Researcher: The target is the CRISPR type III-B/RAMP module-associated protein Cmr5: MKTAHEKLASGRWQKLGLCEQLGNIGSEVNRVLHWKDKNKKNFENAVVRTLELFDLTLKDKRWQGRLREVARAREVFLDAVLGDKEYKTSLKDLERYFFYFAYCARQKSSCSES

The starting antibody Fv, numbered sequentially along its heavy (H:) and light (L:) chains, is: VH: QVQLVQSGAEVKKPGASVKVSCKASGYNIADYSMNWMRQAPGQGLEWMGWIFPLIGFTTYADKFQGRVTFTLDTSISTAYMELSRLRSDDTAVYYCARDYDEDNSHTPGYWGQGTLVTVSS VL: DVVMTQSPLSLPVTLGQPASISCRSSQSLLDNDGNSNLHWYLQKPGQSPQLLIYLASKRFSGVPDRFSGSGSGTDFTLKISRVEAEDVGVYYCMQTLHLPETFGQGTKLEIK

Modelled complex:
Amino acid sequence: MKTAHEKLASGRWQKLGLCEQLGNIGSEVNRVLHWKDKNKKNFENAVVRTLELFDLTLKDKRWQGRLREVARAREVFLDAVLGDKEYKTSLKDLERYFFYFAYCARQKSSCSES
Amino acid sequence: QVQLVQSGAEVKKPGASVKVSCKASGYNIADYSMNWMRQAPGQGLEWMGWIFPLIGFTTYADKFQGRVTFTLDTSISTAYMELSRLRSDDTAVYYCARDYDEDNSHTPGYWGQGTLVTVSS
Amino acid sequence: DVVMTQSPLSLPVTLGQPASISCRSSQSLLDNDGNSNLHWYLQKPGQSPQLLIYLASKRFSGVPDRFSGSGSGTDFTLKISRVEAEDVGVYYCMQTLHLPETFGQGTKLEIK
Repeated sequence: MKTAHEKLASGRWQKLGLCEQLGNIGSEVNRVLHWKDKNKKNFENAVVRTLELFDLTLKDKRWQGRLREVARAREVFLDAVLGDKEYKTSLKDLERYFFYFAYCARQKSSCSES
Repeated sequence: QVQLVQSGAEVKKPGASVKVSCKASGYNIADYSMNWMRQAPGQGLEWMGWIFPLIGFTTYADKFQGRVTFTLDTSISTAYMELSRLRSDDTAVYYCARDYDEDNSHTPGYWGQGTLVTVSS
Repeated sequence: DVVMTQSPLSLPVTLGQPASISCRSSQSLLDNDGNSNLHWYLQKPGQSPQLLIYLASKRFSGVPDRFSGSGSGTDFTLKISRVEAEDVGVYYCMQTLHLPETFGQGTKLEIK
């Protein structure tokens, strides 16, 4: 995990498009879902990684018109992990949302400005 | 030097609640997970659950689900465990323990001194 | 729940002699990084537990080198090369790979 974080800190994250960034976040959300009731350390590590990637995306000025949406996705993620107290979105629903962006990144299509 | 200092012994009647405090020093309490364990007199250790302070996530062992709550007050560096609807078999020494994270180990490494809770009619 | 079985439950030892405690897990404790998530604690009389060995074989800070741990997967051993009077107490193994985290039943080490 720390090796991947060091590579992202070196500026590689800012070379990814938004769909690619959100697709990577979705992969970590999937790991959170997988470990949540199974393993403390893998769950904790996946949560930390997910939040770090959100923070990197929120700092990326290219997404200025989309930052509210990304911040809301982060908020929904935390609510889903903590038991869906405010939003009705499950971790599986959130995983599907991020899968769309991963698919979109491979298609190099509608995700760039939307 | 990490230190966890727990609140003093308590005597409670069945049906009451108890709230045990665990004051941390030598580190930022928000940076590490806190475990809660108990040990009935003359018996072994039992894990009750943990709190992950980064997001406020808690997990409780099934037998305590619905009766126990873990909370954290970072402003006074203190963790709390509250156990409700006490019964005589809840008589035990209760421990807080901070995780030791070296080598991705995530095992209780620094323990409080324990708090005896006695439940008797 | 993962059951942790310790052997023996009572261990009388002559001062200066070696001691060995066994711990067996009902499920593998090996994680994807190749670490076994098995830890050893000592609870001295009247004290809280203290961590001795983590990840099967790594000594916690300040633990004397007469304590060593070995094993992988499901079978683990704690060894004390030369028992001292201060080693008296109850030894617990603990697994942290599977929720809920669980302890062995304890091994009481006493001086003969």

Modeller: All structures and binding effects here are computed rather than measured, so they may be mistaken.

Researcher: H:Trp50 lies against the target's Lys40 and Phe43. Would H:Trp50Val be worth keeping?

Modeller: No, predicted binding declines sharply, and no reliable pose emerges. Valine is probably too small to replace the broad indole ring against those side chains.

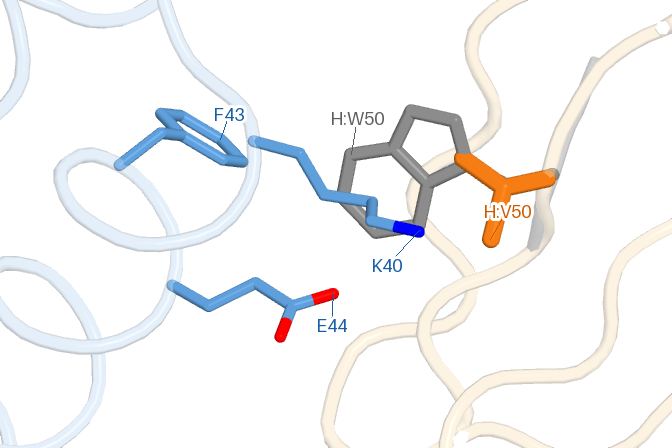
H:Trp50Val is overlaid on the earlier pose, with the old side chain gray, the new one orange, and target Lys40, Phe43 and Glu44 blue. Only one of the repeated predictions is pictured each time, with dashes for its possible hydrogen bonds; the description keeps to bonds found in a majority of the models.

Researcher: H:Ile55 touches target Val47, Leu78 and Leu82, while H:Phe57 meets Lys36, Phe43 and Leu82. With H:Ile55Val and H:Phe57Leu, is the binder less sticky?

Modeller: Yes, it is predicted to be far less sticky, and its placement is uncertain. Both replacements are hydrophobic but smaller, so this patch may need filling, though neither can be blamed alone.

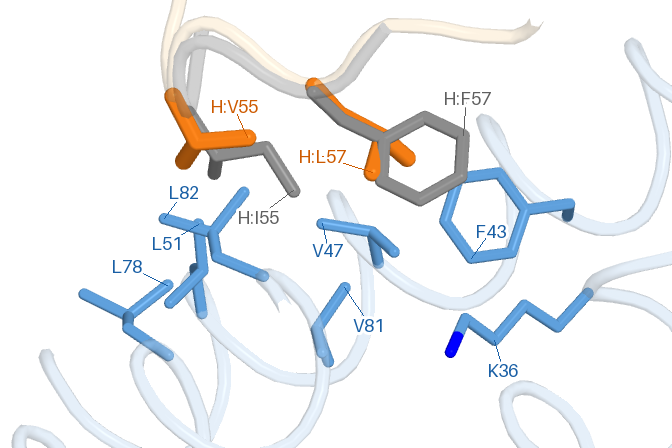
H:Ile55Val and H:Phe57Leu are overlaid near target Phe43, Val47, Leu78 and Leu82.

Researcher: L:Leu99 rests on target Asp37 and Lys38, with a backbone hydrogen bond to the latter. What is the effect of L:Leu99Glu?

Modeller: Negative, in the prediction. The new contacts are unclear, but glutamate may sacrifice nonpolar packing and repel target Asp37.

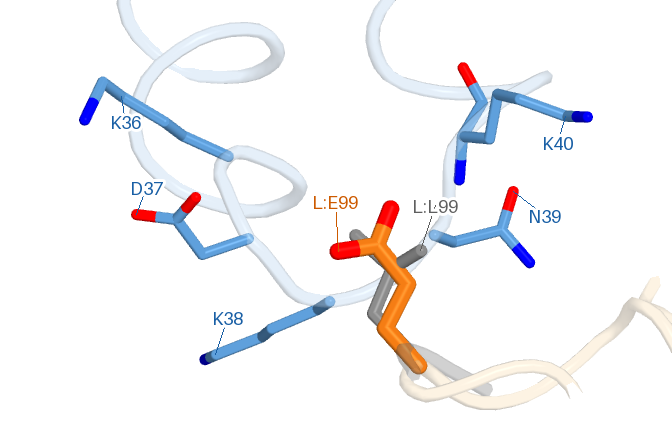
L:Leu99Glu is shown beside the target loop from Lys36 to Lys40.

Researcher: Could L:Leu99Asp, against that same loop, give a tighter hold?

Modeller: No, the modelled hold is much looser than the running best's, with no dependable pose. Both acids may suffer near target Asp37, and the shorter aspartate offers even less packing surface.

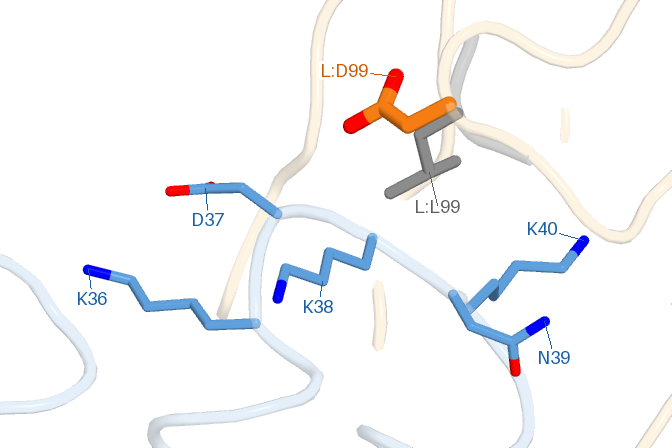
L:Leu99Asp is overlaid near target Asp37 and Lys38.

Researcher: L:Glu101 sits against target Lys40 and forms a salt bridge with it. With L:Glu101Leu, would the complex be more or less stable?

Modeller: More stable, as computed, so this candidate becomes the running best. Leucine only grazes Lys40, which also loses its hydrogen bond from H:Asn35. However, H:Phe52 gains packing against target Phe43, and H:His106 now presses on Glu44 and hydrogen-bonds to Asn45. Since H:Asp99 already pairs with Lys40, a second acid may not repay the cost of shedding its water.

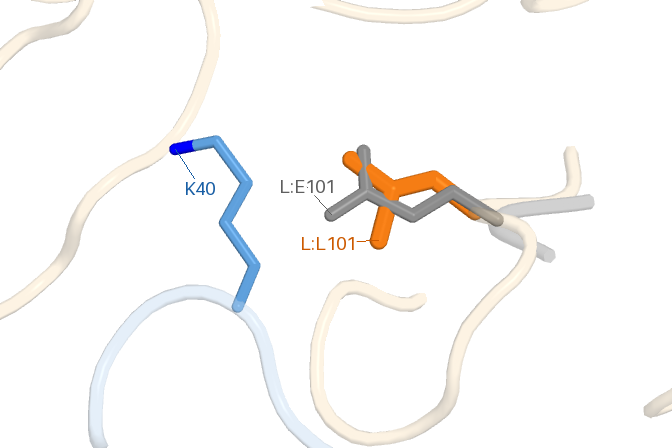
L:Glu101Leu is shown with target Lys40.

Researcher: H:Leu54 covers target Val48 and Leu51, and L:Asn37 hydrogen-bonds to target Lys41. Do H:Leu54Gly and L:Asn37Arg make a weaker binder?

Modeller: Yes, one predicted to be far weaker, without a clear binding mode. Glycine removes a side chain and may loosen the loop, while arginine brings positive charge toward Lys41. Either could be responsible.

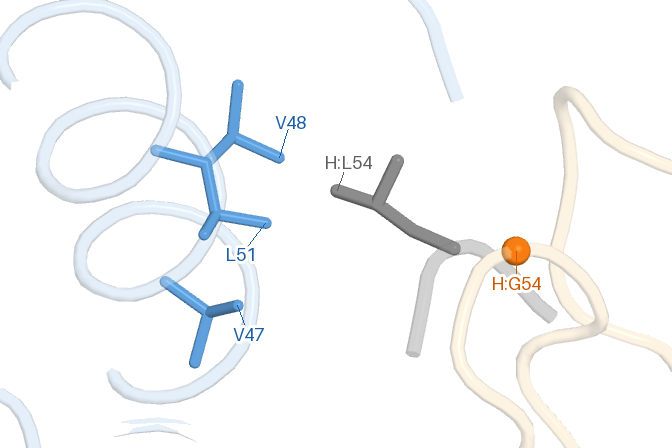
H:Leu54Gly is overlaid near target Val47, Val48 and Leu51.

Researcher: H:Asn104 makes a backbone hydrogen bond with target Lys41 and also bonds to Asn45. Is H:Asn104Asp worth adopting?

Modeller: No, computed binding falls steeply, and the contacts cannot be assigned. Aspartate has a similar shape, but its side chain cannot donate a hydrogen bond, which Asn45 may need.

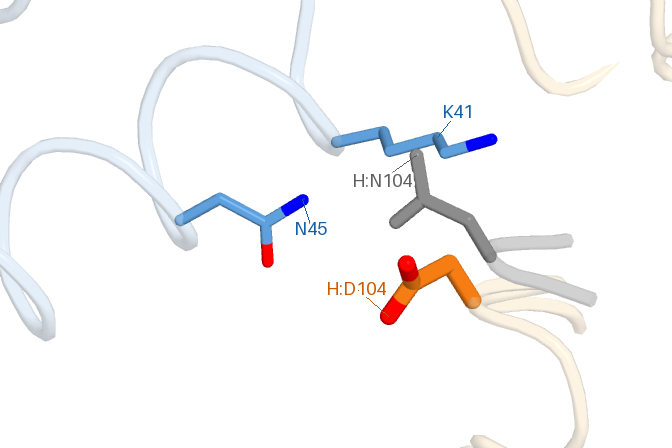
H:Asn104Asp is shown with target Lys41 and Asn45.

Researcher: H:Ile55 sits among target Val47, Leu78 and Leu82, whereas L:Leu97 just brushes Lys38 and Asn39. Do H:Ile55Glu and L:Leu97Thr reduce stickiness?

Modeller: Yes, greatly, according to a prediction that leaves the pose unsettled. A charge in that hydrophobic patch is the likelier cause, although the mutations are not separated.

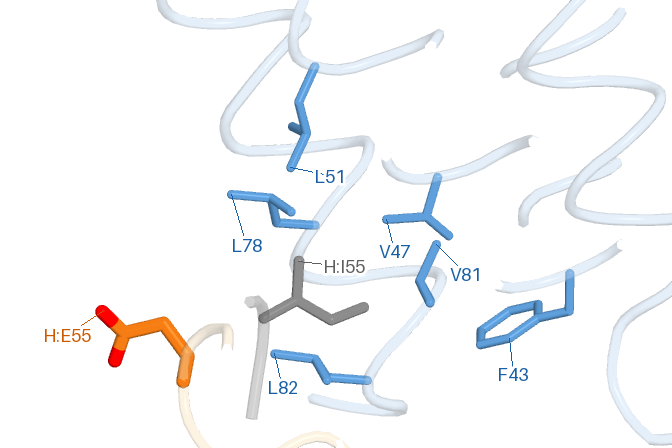
H:Ile55Glu is overlaid near target Val47, Leu78 and Leu82.

Researcher: H:Phe52 lies across target Phe43, Glu44 and Val47. Briefly, how does H:Phe52Leu affect binding?

Modeller: The predicted effect is strongly negative. No trustworthy pose results, but leucine probably cannot cover this stretch of helix as a flat ring does.

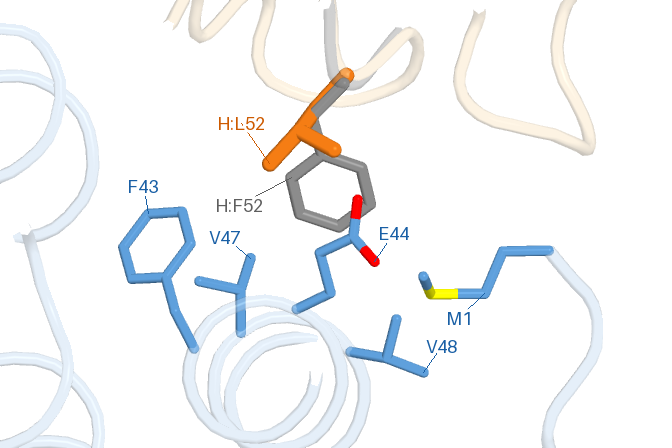
H:Phe52Leu is overlaid near target Phe43, Glu44 and Val47.

Researcher: L:His98 hardly reaches target Lys38. Could L:His98Tyr, together with H:Phe52Lys at that same helix, tighten the hold?

Modeller: No, a far looser hold is expected, and the new contacts are uncertain. Losing the phenylalanine ring could again explain it, while the tyrosine's share is unknown.

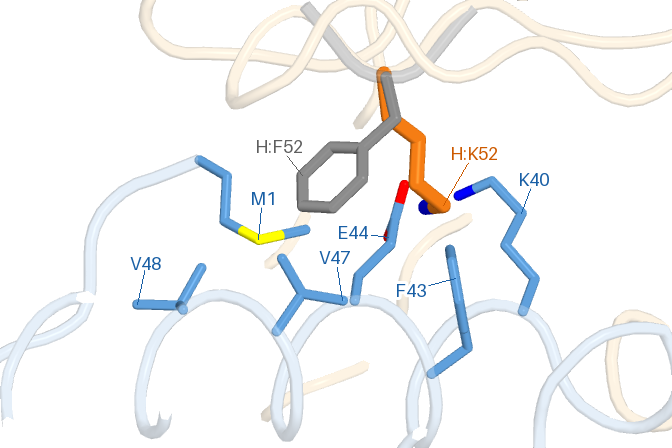
H:Phe52Lys is overlaid near target Lys40, Phe43, Glu44 and Val47.

Researcher: H:Phe52Pro and H:Phe57Asp replace two rings that both touch target Phe43. Would the complex gain or lose stability?

Modeller: It is predicted to lose a great deal, with no convincing arrangement of the partners. Lost aromatic packing, a backbone constrained by proline and a charge near target Leu82 could all contribute.

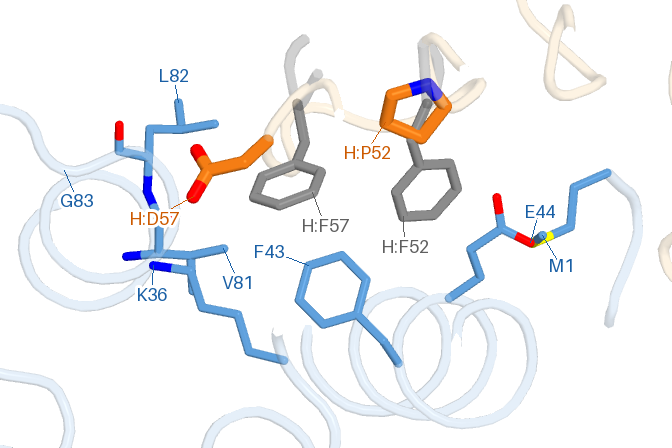
H:Phe52Pro and H:Phe57Asp are overlaid near target Lys36, Phe43, Glu44 and Leu82.

Researcher: H:His106 nestles against target Lys41 and Glu44, hydrogen-bonding to Glu44 and Asn45. Does H:His106Glu weaken the binder?

Modeller: Yes, modelled binding is much weaker, and the pose is unresolved. Glutamate would likely replace the hydrogen bond to Glu44 with repulsion between two acids.

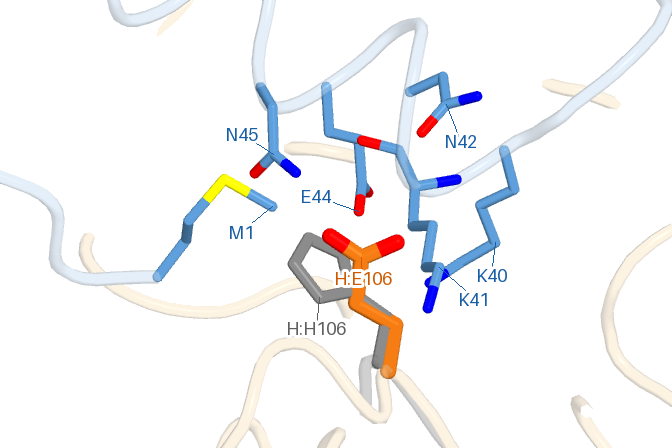
H:His106Glu is overlaid near target Lys41, Glu44 and Asn45.

Researcher: Neither H:Asp31 nor H:Tyr32 touches the target consistently. Would H:Asp31Leu with H:Tyr32Lys be worth keeping?

Modeller: No, predicted binding drops heavily, leaving no reliable pose. Direct contacts do not explain this, though these residues may support the shape of the binding loops.

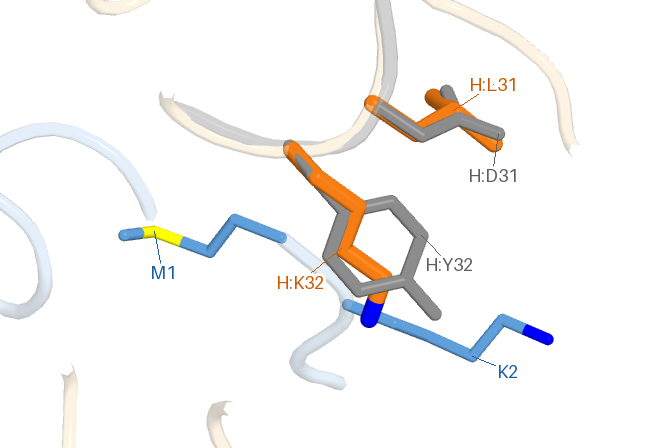
H:Asp31Leu and H:Tyr32Lys are overlaid near target Met1 and Lys2.

Researcher: H:Gly109 also lacks a lasting target contact. Is the H:Gly109Ala candidate less sticky?

Modeller: No, it is computed to be about equally sticky, and the running best keeps glycine. Alanine makes no regular contact either, so its methyl group seems simply to be tolerated.

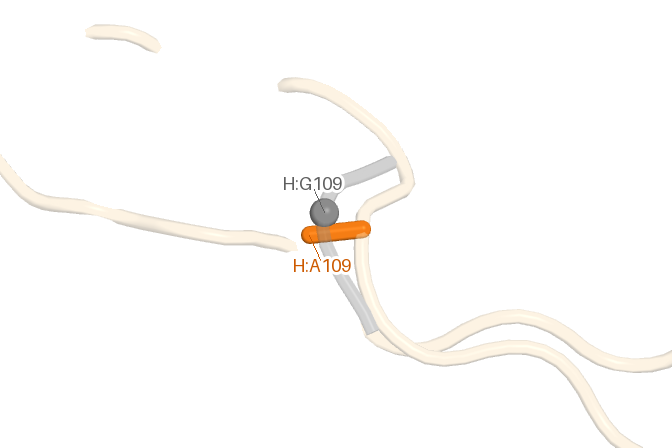
H:Gly109Ala is shown with no target residue close enough to draw.

Researcher: H:Ser105 skims target Lys41, and L:Asp31 forms a salt bridge with that lysine. What is the effect of H:Ser105Trp plus L:Asp31Trp?

Modeller: Strongly negative for predicted binding, with the placement in doubt. The pair removes an acidic partner of Lys41 and may crowd the site with two bulky rings, but these effects cannot be disentangled.

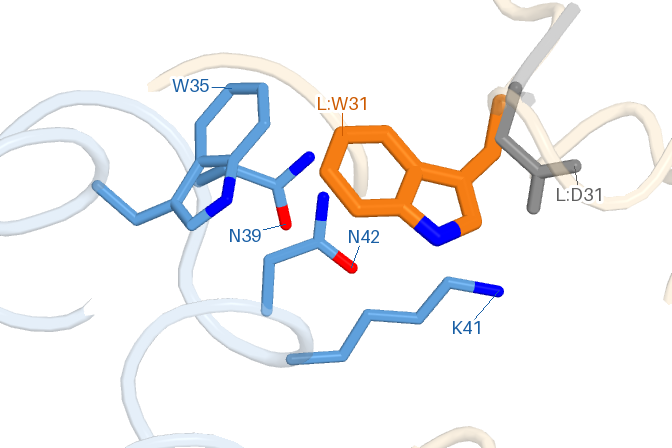
L:Asp31Trp is overlaid near target Trp35, Asn39, Lys41 and Asn42.

Researcher: L:Leu101 only grazes target Lys40, and H:Asp31 has no persistent contact. Could L:Leu101Asp and H:Asp31Glu give a tighter hold?

Modeller: No, the predicted hold is looser. The aspartate still scarcely meets Lys40, and the glutamate finds no steady partner. H:Asn35 regains its bond to Lys40, while H:His106 loses its packing on target Glu44. This partly reverses the changes seen with L:Glu101Leu, suggesting that acids suit that position less well, although H:Asp31Glu may contribute.

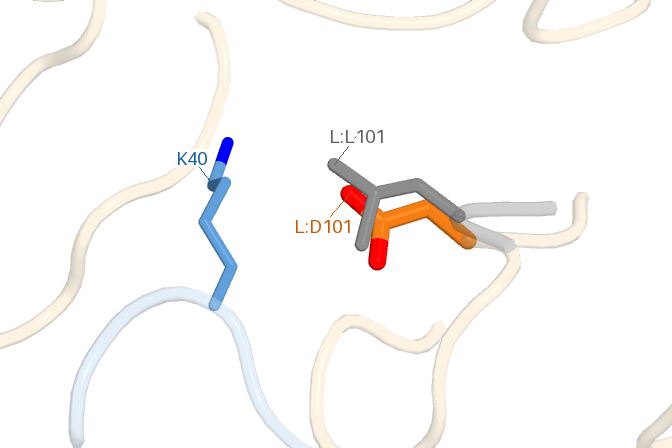
L:Leu101Asp is shown with target Lys40.

Researcher: H:Leu54 rests on target Val48 and Leu51, while L:Leu97 lightly touches Lys38 and Asn39. With H:Leu54Thr and L:Leu97Glu, is the complex more or less stable?

Modeller: More stable in the prediction, so both join the running best. Threonine keeps only a faint contact with Leu51. Glutamate hydrogen-bonds to target Asn39, through backbone as well as side chain, and H:His106 gains a backbone hydrogen bond with Lys40. These polar gains may outweigh the lost packing, but neither mutation can take the credit alone.

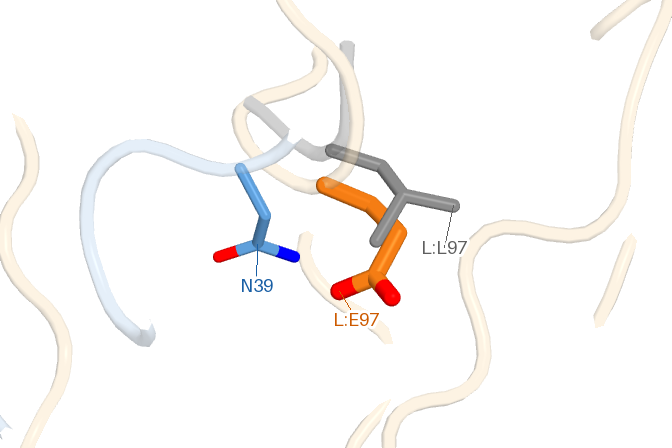
L:Leu97Glu is shown with target Asn39.

Researcher: Which candidate is best overall?

Modeller: The one carrying H:Leu54Thr, L:Leu97Glu and L:Glu101Leu. It is predicted to bind far better than the start, with moderate confidence in its interface. Its sequence is: VH: QVQLVQSGAEVKKPGASVKVSCKASGYNIADYSMNWMRQAPGQGLEWMGWIFPTIGFTTYADKFQGRVTFTLDTSISTAYMELSRLRSDDTAVYYCARDYDEDNSHTPGYWGQGTLVTVSS VL: DVVMTQSPLSLPVTLGQPASISCRSSQSLLDNDGNSNLHWYLQKPGQSPQLLIYLASKRFSGVPDRFSGSGSGTDFTLKISRVEAEDVGVYYCMQTEHLPLTFGQGTKLEIK

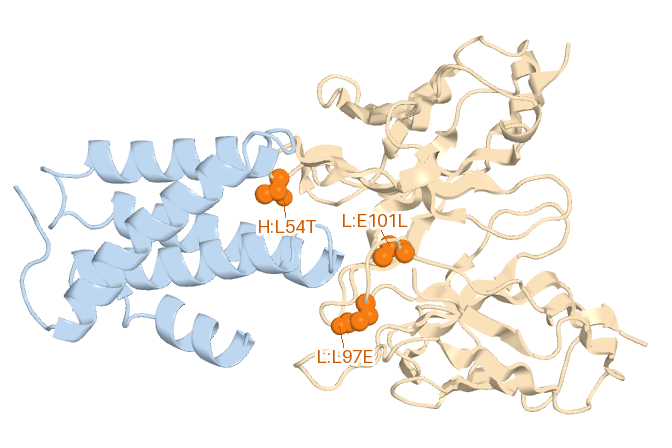
The final complex shows the target in pale blue and the binder in pale orange, with H:Leu54Thr, L:Leu97Glu and L:Glu101Leu as orange spheres.

Researcher: What does this target want from a binder?

Modeller: The predictions favor aromatic rings at H:Trp50, H:Phe52 and H:Phe57, plus hydrophobic H:Ile55, over the target's helical surface around Phe43, Val47 and Leu82. They favor hydrogen-bond donors at H:Asn104 and H:His106, facing target Glu44 and Asn45. The best candidate also retains the acids H:Asp99 and L:Asp31 for target Lys40 and Lys41.

In the light chain's third loop, L:Leu99 and L:Leu101 are preferred over acids, while L:Glu97, facing target Asn39, is favored in combination with H:Thr54. The predictions argue against shrinking or charging the central hydrophobic residues, crowding target Lys41, or adding an acid merely because a target lysine is near, especially where target Asp37 or Glu44 could repel it.